Tuning a nanobody against a Knr4/Smi1-like protein

The starting design is a 116-residue nanobody that sits across loops and helices of its target, a Knr4/Smi1-like domain-containing protein from the Terrabacteria group.

Target sequence: MSPLHNIVTGNPPASEHDILLIEQTMAIHLPQEYKNVLKEANGFALTNGVLIYGTEEIMERNETWEVSEYAKGYVAIGDDGGGMVFLMALEKEACQVFVVDVGDMNPQHAILVSSQLNRWLQEG

Starting nanobody: QLQLVESGGGLVQAGGSLRLSCTASGSTGNMGWFRQGPGKEREFVAYINSRGGNTYYADSVKGRFTISRDNAKNTLYLQMNSLKSEDTAVYYCAARSPGDTKFRVWGKGTRVTVSS

Numbering runs sequentially along each chain, not by an antibody scheme. The binder's Phe44, Tyr47 and Tyr56 cover a patch that includes target Trp65, Asp79 and Val102. Binder Ser50 hydrogen-bonds to target Glu66, while the third binding loop, CDR3, pairs its backbone with target Gly103 and Met105. All structures and binding effects here are computed, not measured.

Each trial mutates the incumbent, the best binder so far.

1. Problem: Tyr47 rests against target Thr64, Trp65 and Val102. Does Tyr47Glu strengthen the binder's hold? Solution: No, predicted binding gets far weaker, and Tyr47 stays. The variant has no reliable pose, probably because a charged carboxylate is a poor substitute for a ring on this largely nonpolar patch.

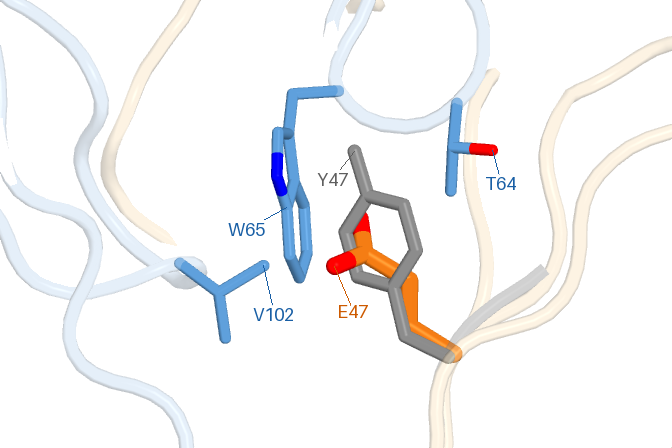
Tyr47Glu laid onto the earlier pose, with the old side chain gray, the new one orange, and target Thr64, Trp65 and Val102 blue. The close-ups each come from a single predicted structure, whose polar contacts are dashed; the discussion ignores those that don't recur across predictions.

2. Problem: Thr55 hydrogen-bonds through its backbone to target Arg61. True or false: Thr55Ser binds less well than the incumbent. Solution: False; it is predicted to bind about as well, and the incumbent stands. Serine keeps the backbone bond, which presumably has no need of threonine's methyl group.

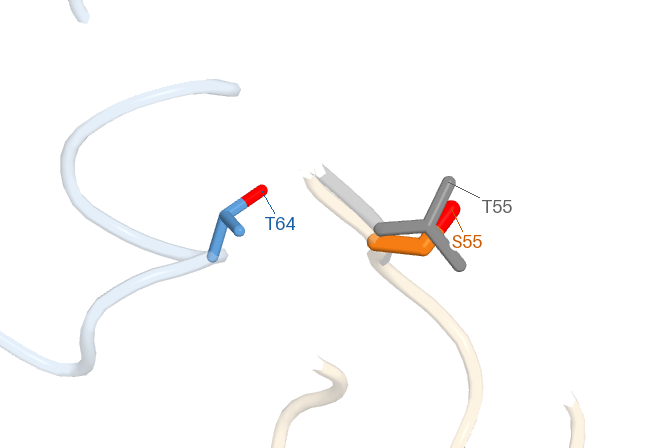
Thr55Ser beside target Thr64.

3. Problem: Tyr56 lies against target Trp65, Asp79 and Gly81, hydrogen-bonding to Asp79 and the Gly81 backbone. How does Tyr56Phe look for binding? Solution: Poor; modelled binding deteriorates, so Tyr56 stays. The variant cannot be placed with confidence. Phenylalanine lacks only the hydroxyl, suggesting that this group's hydrogen bonding helps anchor the binder.

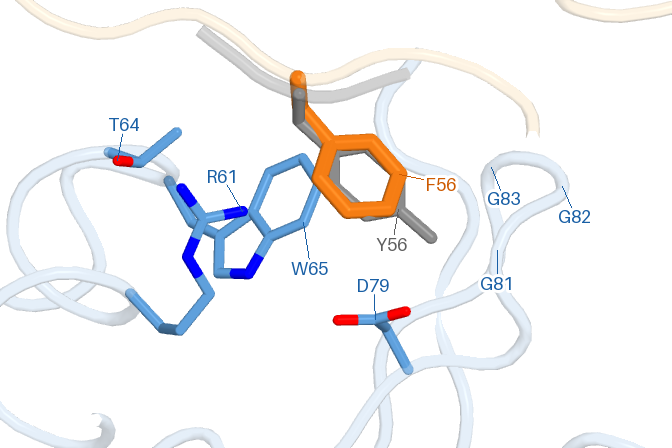
Tyr56Phe among target residues including Trp65, Asp79 and Gly81.

4. Problem: Asn30 leans on target Glu66. Is Asn30Pro bad news for binding? Solution: No, good news: predicted binding rises, and Pro30 joins the incumbent. Proline sits against target Tyr70 instead. Its nonpolar ring suits an aromatic neighbor, and its restricted backbone may steady the binder's loop.

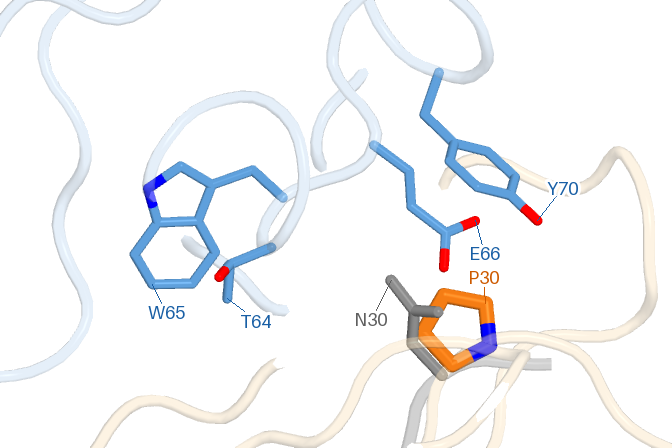
Asn30Pro with target Thr64, Trp65, Glu66 and Tyr70.

5. Problem: Asp100 only grazes target Tyr70. What's Asp100Leu likely to do to binding? Solution: Diminish it, the prediction says, so Asp100 stays. Leucine also just brushes that ring, while binder Tyr47 gains a hydrogen bond to the backbone of target Thr64, and binder Tyr56 to those of target Gly82 and Gly83. These contacts don't explain the decline.

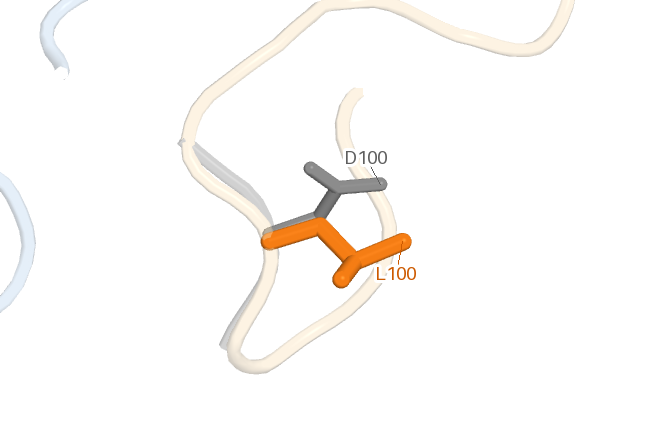
Asp100Leu, with no target residue close enough to draw.

6. Problem: Tyr56 still contacts target Trp65 and hydrogen-bonds to target Asp79 and Gly81. Does Tyr56Val tighten the binder's grip? Solution: No, computed binding gets far weaker, and the mutation is dropped. No dependable pose emerges. Valine gives up the ring as well as the hydroxyl, and is probably too short to fill the site.

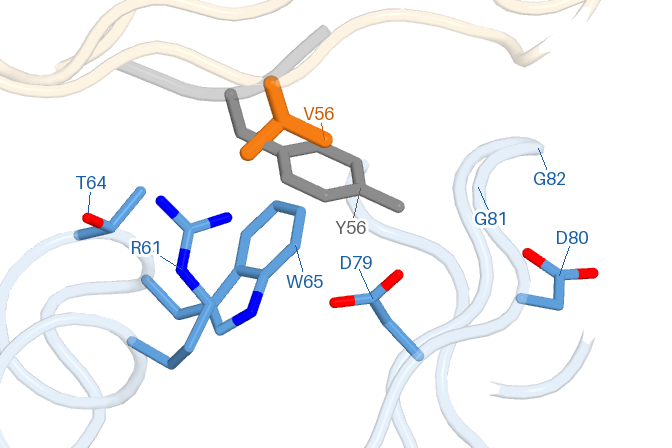
Tyr56Val among target residues including Arg61, Trp65 and Asp79.

7. Problem: Thr55 meets target Arg61 through its backbone. True or false: with Thr55Val, the binder falls behind the incumbent. Solution: False; predicted binding is about level, and threonine remains. The backbone bond survives, so the side chain's hydroxyl appears as dispensable as its methyl.

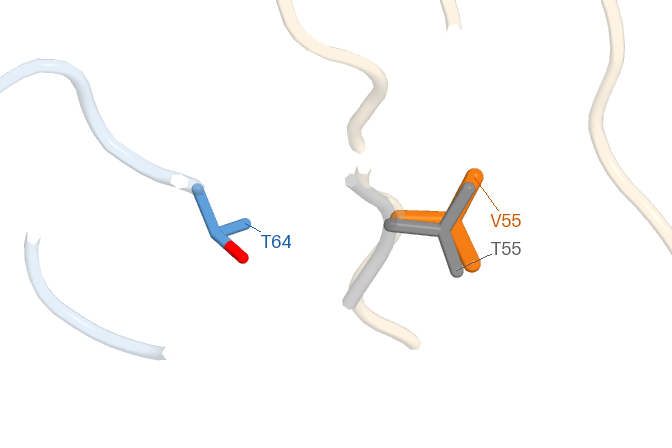
Thr55Val beside target Thr64.

8. Problem: Gly99 makes glancing contact with target Tyr70. How does Gly99Ile look for binding? Solution: Poor; expected binding declines, and Gly99 stays. Despite its size, isoleucine finds no lasting target contact. A branched residue may resist a loop shape that glycine adopts easily.

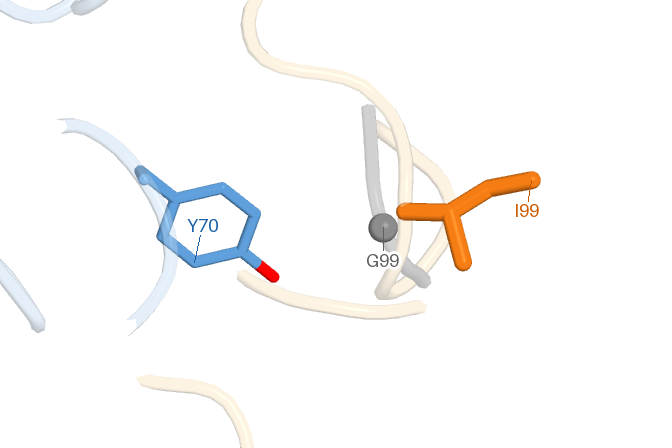
Gly99Ile near target Tyr70.

9. Problem: The backbones of Thr55 and Thr101 bond to target Arg61 and Met105, respectively. Thr101 also touches target Tyr70 and Asn106, and binder Lys102 lies against target Asp104. Are Thr55Ile, Thr101Gln and Lys102Leu together bad news? Solution: Yes, predicted binding suffers badly, and none is kept. The pose becomes uncertain. Losing a positive charge beside target Asp104 could contribute, but no single mutation can be blamed.

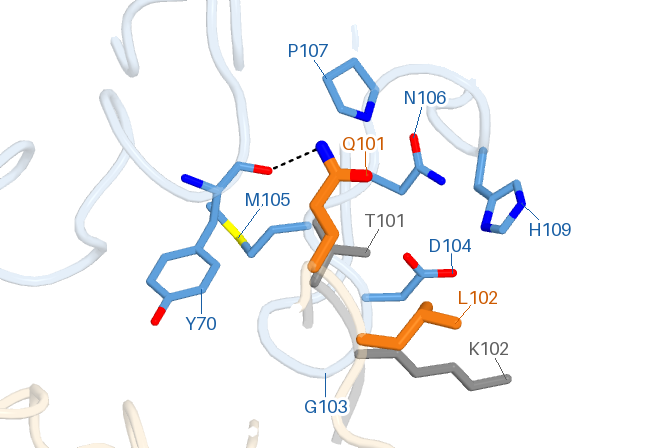
Thr101Gln and Lys102Leu near target Tyr70, Asp104, Met105 and Asn106.

10. Problem: Ser50 hydrogen-bonds to target Glu66 through backbone and side chain. What's Ser50Thr likely to do? Solution: Enhance binding, according to the prediction, and Thr50 enters the incumbent. The bonding is unchanged, so contacts alone don't explain the gain. The added methyl may help hold the hydroxyl toward the carboxylate.

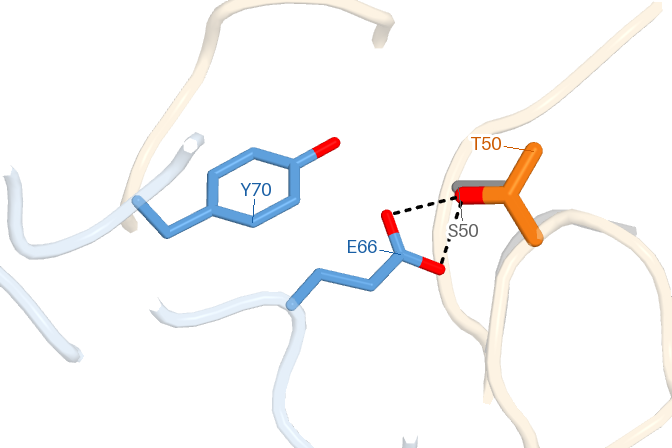
Ser50Thr with target Glu66 and Tyr70.

11. Problem: Pro30 rests on target Tyr70, which binder Asp100 skims, and binder Thr50 bonds to target Glu66. Do Pro30Asn, Thr50Ser and Asp100Glu together strengthen binding? Solution: No, modelled binding gets far weaker, and the incumbent stands. The new residues keep those contacts, though binder Asn49 loses its packing against target Thr64. Undoing two earlier gains probably matters; Glu100's share is unknown.

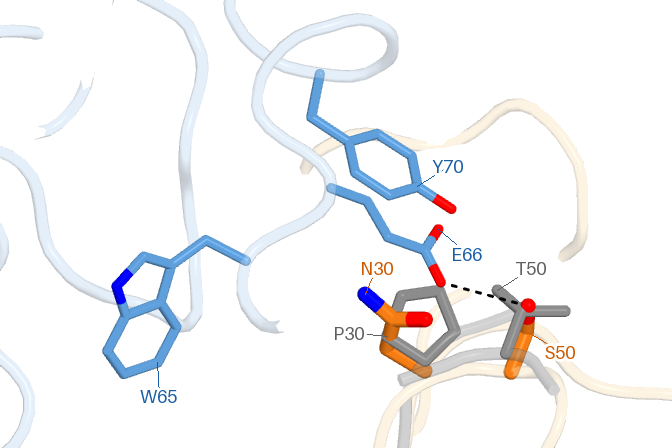
Pro30Asn and Thr50Ser with target Trp65, Glu66 and Tyr70.

12. Problem: Asn54 hydrogen-bonds to target Glu60 and touches target Glu63 and Thr64. True or false: Asn54Tyr loosens the binder's hold. Solution: False; computed binding is about the same, so the incumbent is unchanged. Tyrosine lies along the same helical residues without the hydrogen bond, perhaps repaying that loss with broader packing.

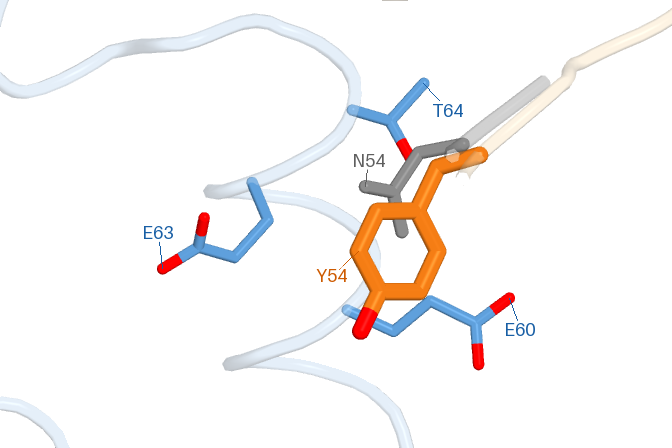
Asn54Tyr with target Glu60, Glu63 and Thr64.

13. Problem: Asn54 and Thr55 bond to target Glu60 and Arg61, respectively. Binder Thr101 touches target Tyr70 and Asn106 and pairs backbones with target Met105. How do Asn54Tyr, Thr55Ser and Thr101His look together? Solution: Promising: predicted binding improves, and all three carry forward. Tyr54 lies along the helix, the backbone bonds at 55 and 101 persist, and His101 adds a hydrogen bond to the target's Tyr70 backbone. Binder Tyr56 loses its bond to target Gly81. Histidine is a plausible contributor, since the other mutations were neutral separately, but it is not tested alone.

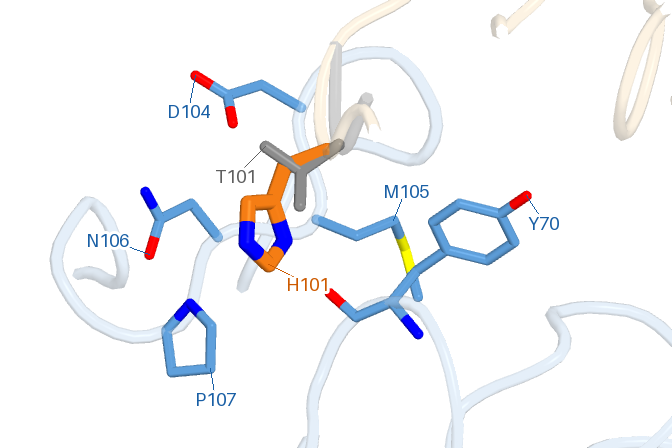
Thr101His near target Tyr70, Met105 and Asn106.

14. Problem: Pro30 sits against target Tyr70, binder Ser55 bonds to target Arg61, and binder His101 bonds to the target's Tyr70 and Met105 backbones. Are Pro30Ala, Ser55Thr and His101Tyr bad news? Solution: Yes, expected binding suffers, and the set is dropped. Ala30 only brushes the target, and Tyr101 touches target Tyr70 without bonding to its backbone. Binder Tyr56 regains its bond to target Gly81 but loses contact with target Arg61. Positions 30 and 101 are the likelier causes, though their effects can't be separated.

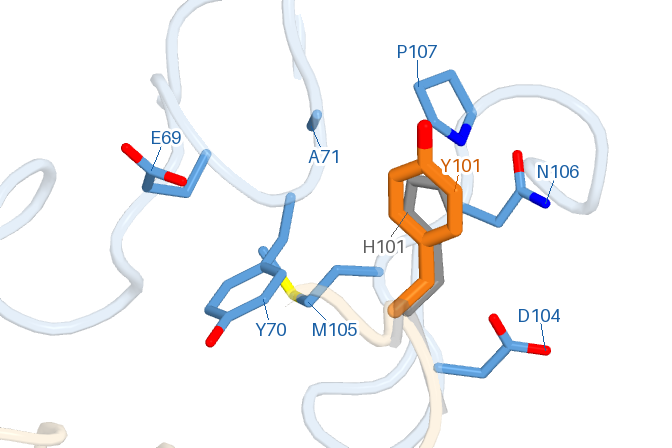
His101Tyr among target residues including Tyr70, Met105 and Asn106.

15. Problem: Tyr47 spans target Thr64, Trp65 and Val102. What's Tyr47Thr likely to do? Solution: Diminish binding, by prediction, so Tyr47 stays. Threonine reaches only target Trp65. Even an uncharged replacement falls short, suggesting that the ring's breadth matters.

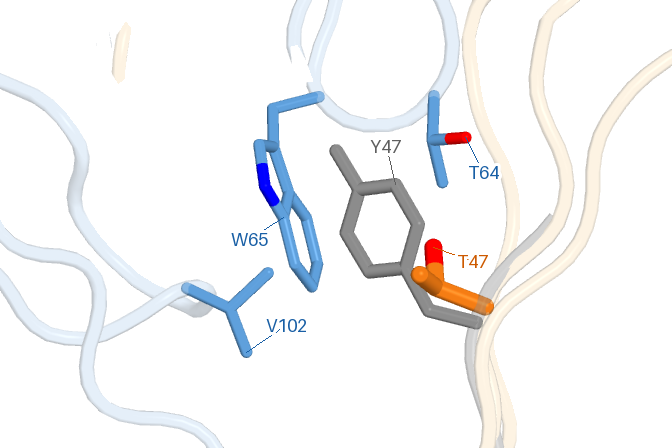
Tyr47Thr with target Thr64, Trp65 and Val102.

16. Problem: His101 bonds to the target's Tyr70 and Met105 backbones and touches target Asn106. Does His101Asp strengthen the hold? Solution: No, predicted binding gets weaker, and His101 stays. Aspartate keeps the backbone pairing and hydrogen-bonds to target Asn106, but loses the bond to target Tyr70. It also sits near target Asp104, where like charges probably repel.

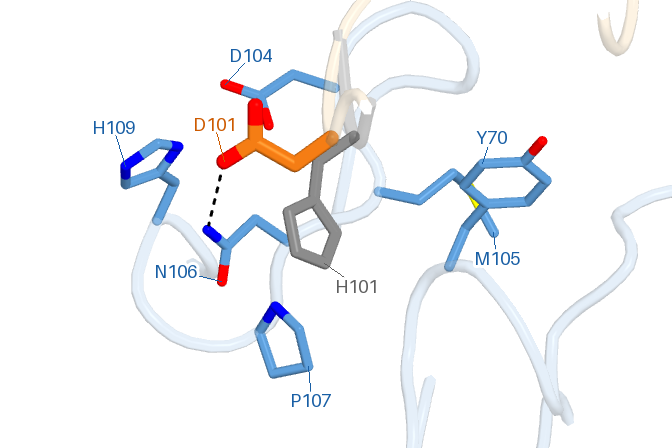
His101Asp near target Tyr70, Asp104, Met105 and Asn106.

17. Problem: Arg51 has no consistent contact with the target. True or false: Arg51Tyr binds less well than the incumbent. Solution: False; it is modelled to bind about as well, and Arg51 remains. Tyrosine finds no steady partner either, which probably explains the indifference.

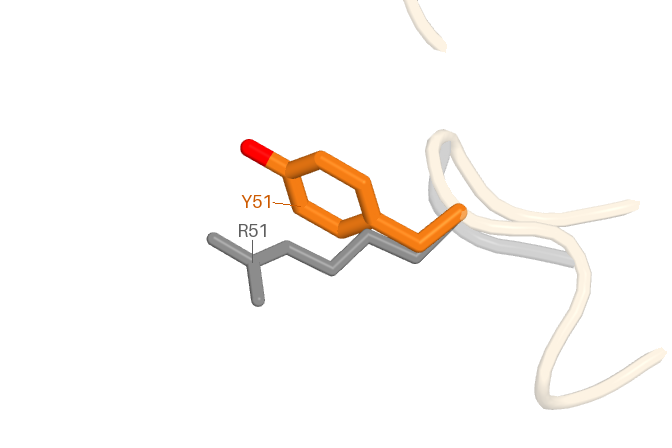
Arg51Tyr, with no target residue near enough to show.

18. Problem: Arg96 lies against target Tyr70 and Met105 and hydrogen-bonds to the target's Val102 backbone. How does Arg96Lys look? Solution: Promising: computed binding improves, and Lys96 joins the incumbent. Lysine keeps these contacts except target Met105, which binder His101 now packs against. Binder Gly99 gains a backbone hydrogen bond to target Tyr70. The slimmer cation may let CDR3 settle more snugly.

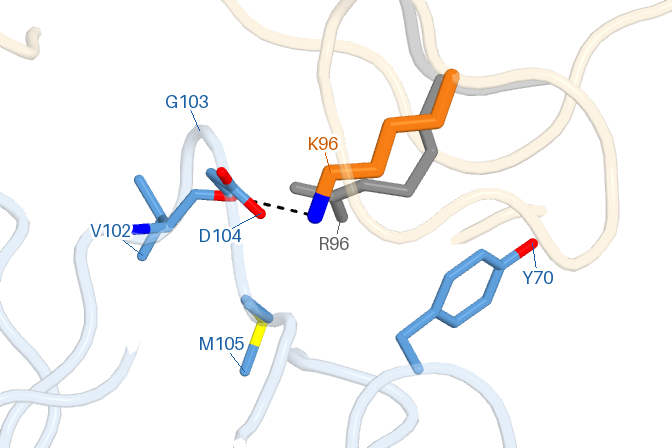
Arg96Lys near target Tyr70, Val102 and Met105.

19. Problem: Tyr54 lies along target Glu60, Glu63 and Thr64. Is Tyr54Phe bad news for binding? Solution: No, it's neutral news in the prediction, and Tyr54 stays. Phenylalanine covers the same residues, so the hydroxyl seems to add little here, unlike that of binder Tyr56.

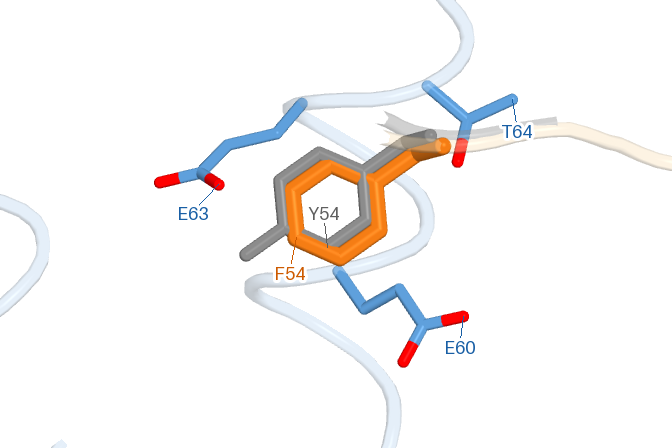
Tyr54Phe with target Glu60, Glu63 and Thr64.

The best design overall comes from trial 18 and carries Asn30Pro, Ser50Thr, Asn54Tyr, Thr55Ser, Arg96Lys and Thr101His. It is predicted to bind far better than the starting design, and its interface is modelled with confidence.

Final nanobody: QLQLVESGGGLVQAGGSLRLSCTASGSTGPMGWFRQGPGKEREFVAYINTRGGYSYYADSVKGRFTISRDNAKNTLYLQMNSLKSEDTAVYYCAAKSPGDHKFRVWGKGTRVTVSS

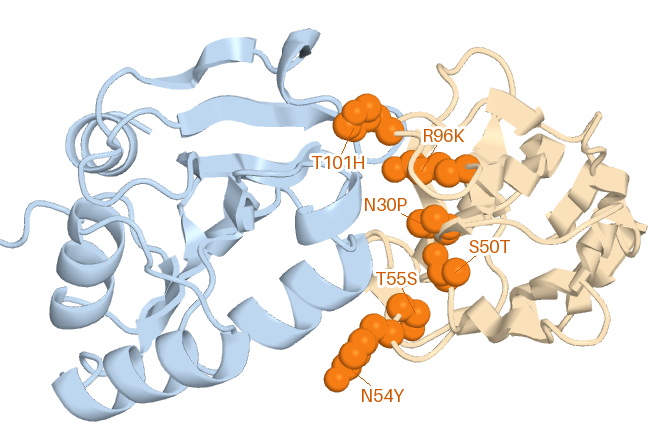
The whole final complex, with the target pale blue, the binder pale orange, and side chains that differ from the start as orange spheres.

What does this target want from a binder? The predictions favor an aromatic core: Tyr47 spread over target Thr64, Trp65 and Val102, and binder Tyr56 offering its hydroxyl to target Asp79. Around that core, they favor proline at 30 and lysine at 96 against target Tyr70, and threonine at 50 bonding to target Glu66. Histidine at 101 appears to suit the target's exposed backbone, with glycine retained at 99. Binder Phe44, Asp59 and Phe103 also contact the target's loops, but their preferences are untested, and Lys102 is never changed alone.

There is more freedom at binder positions 51, 54 and 55, where the single mutations tried leave predicted binding about level. The predictions argue against shrinking Tyr47 or Tyr56, removing the latter's hydroxyl, placing bulky aliphatic residues at 99 or 100, and putting a negative charge at 101 beside target Asp104.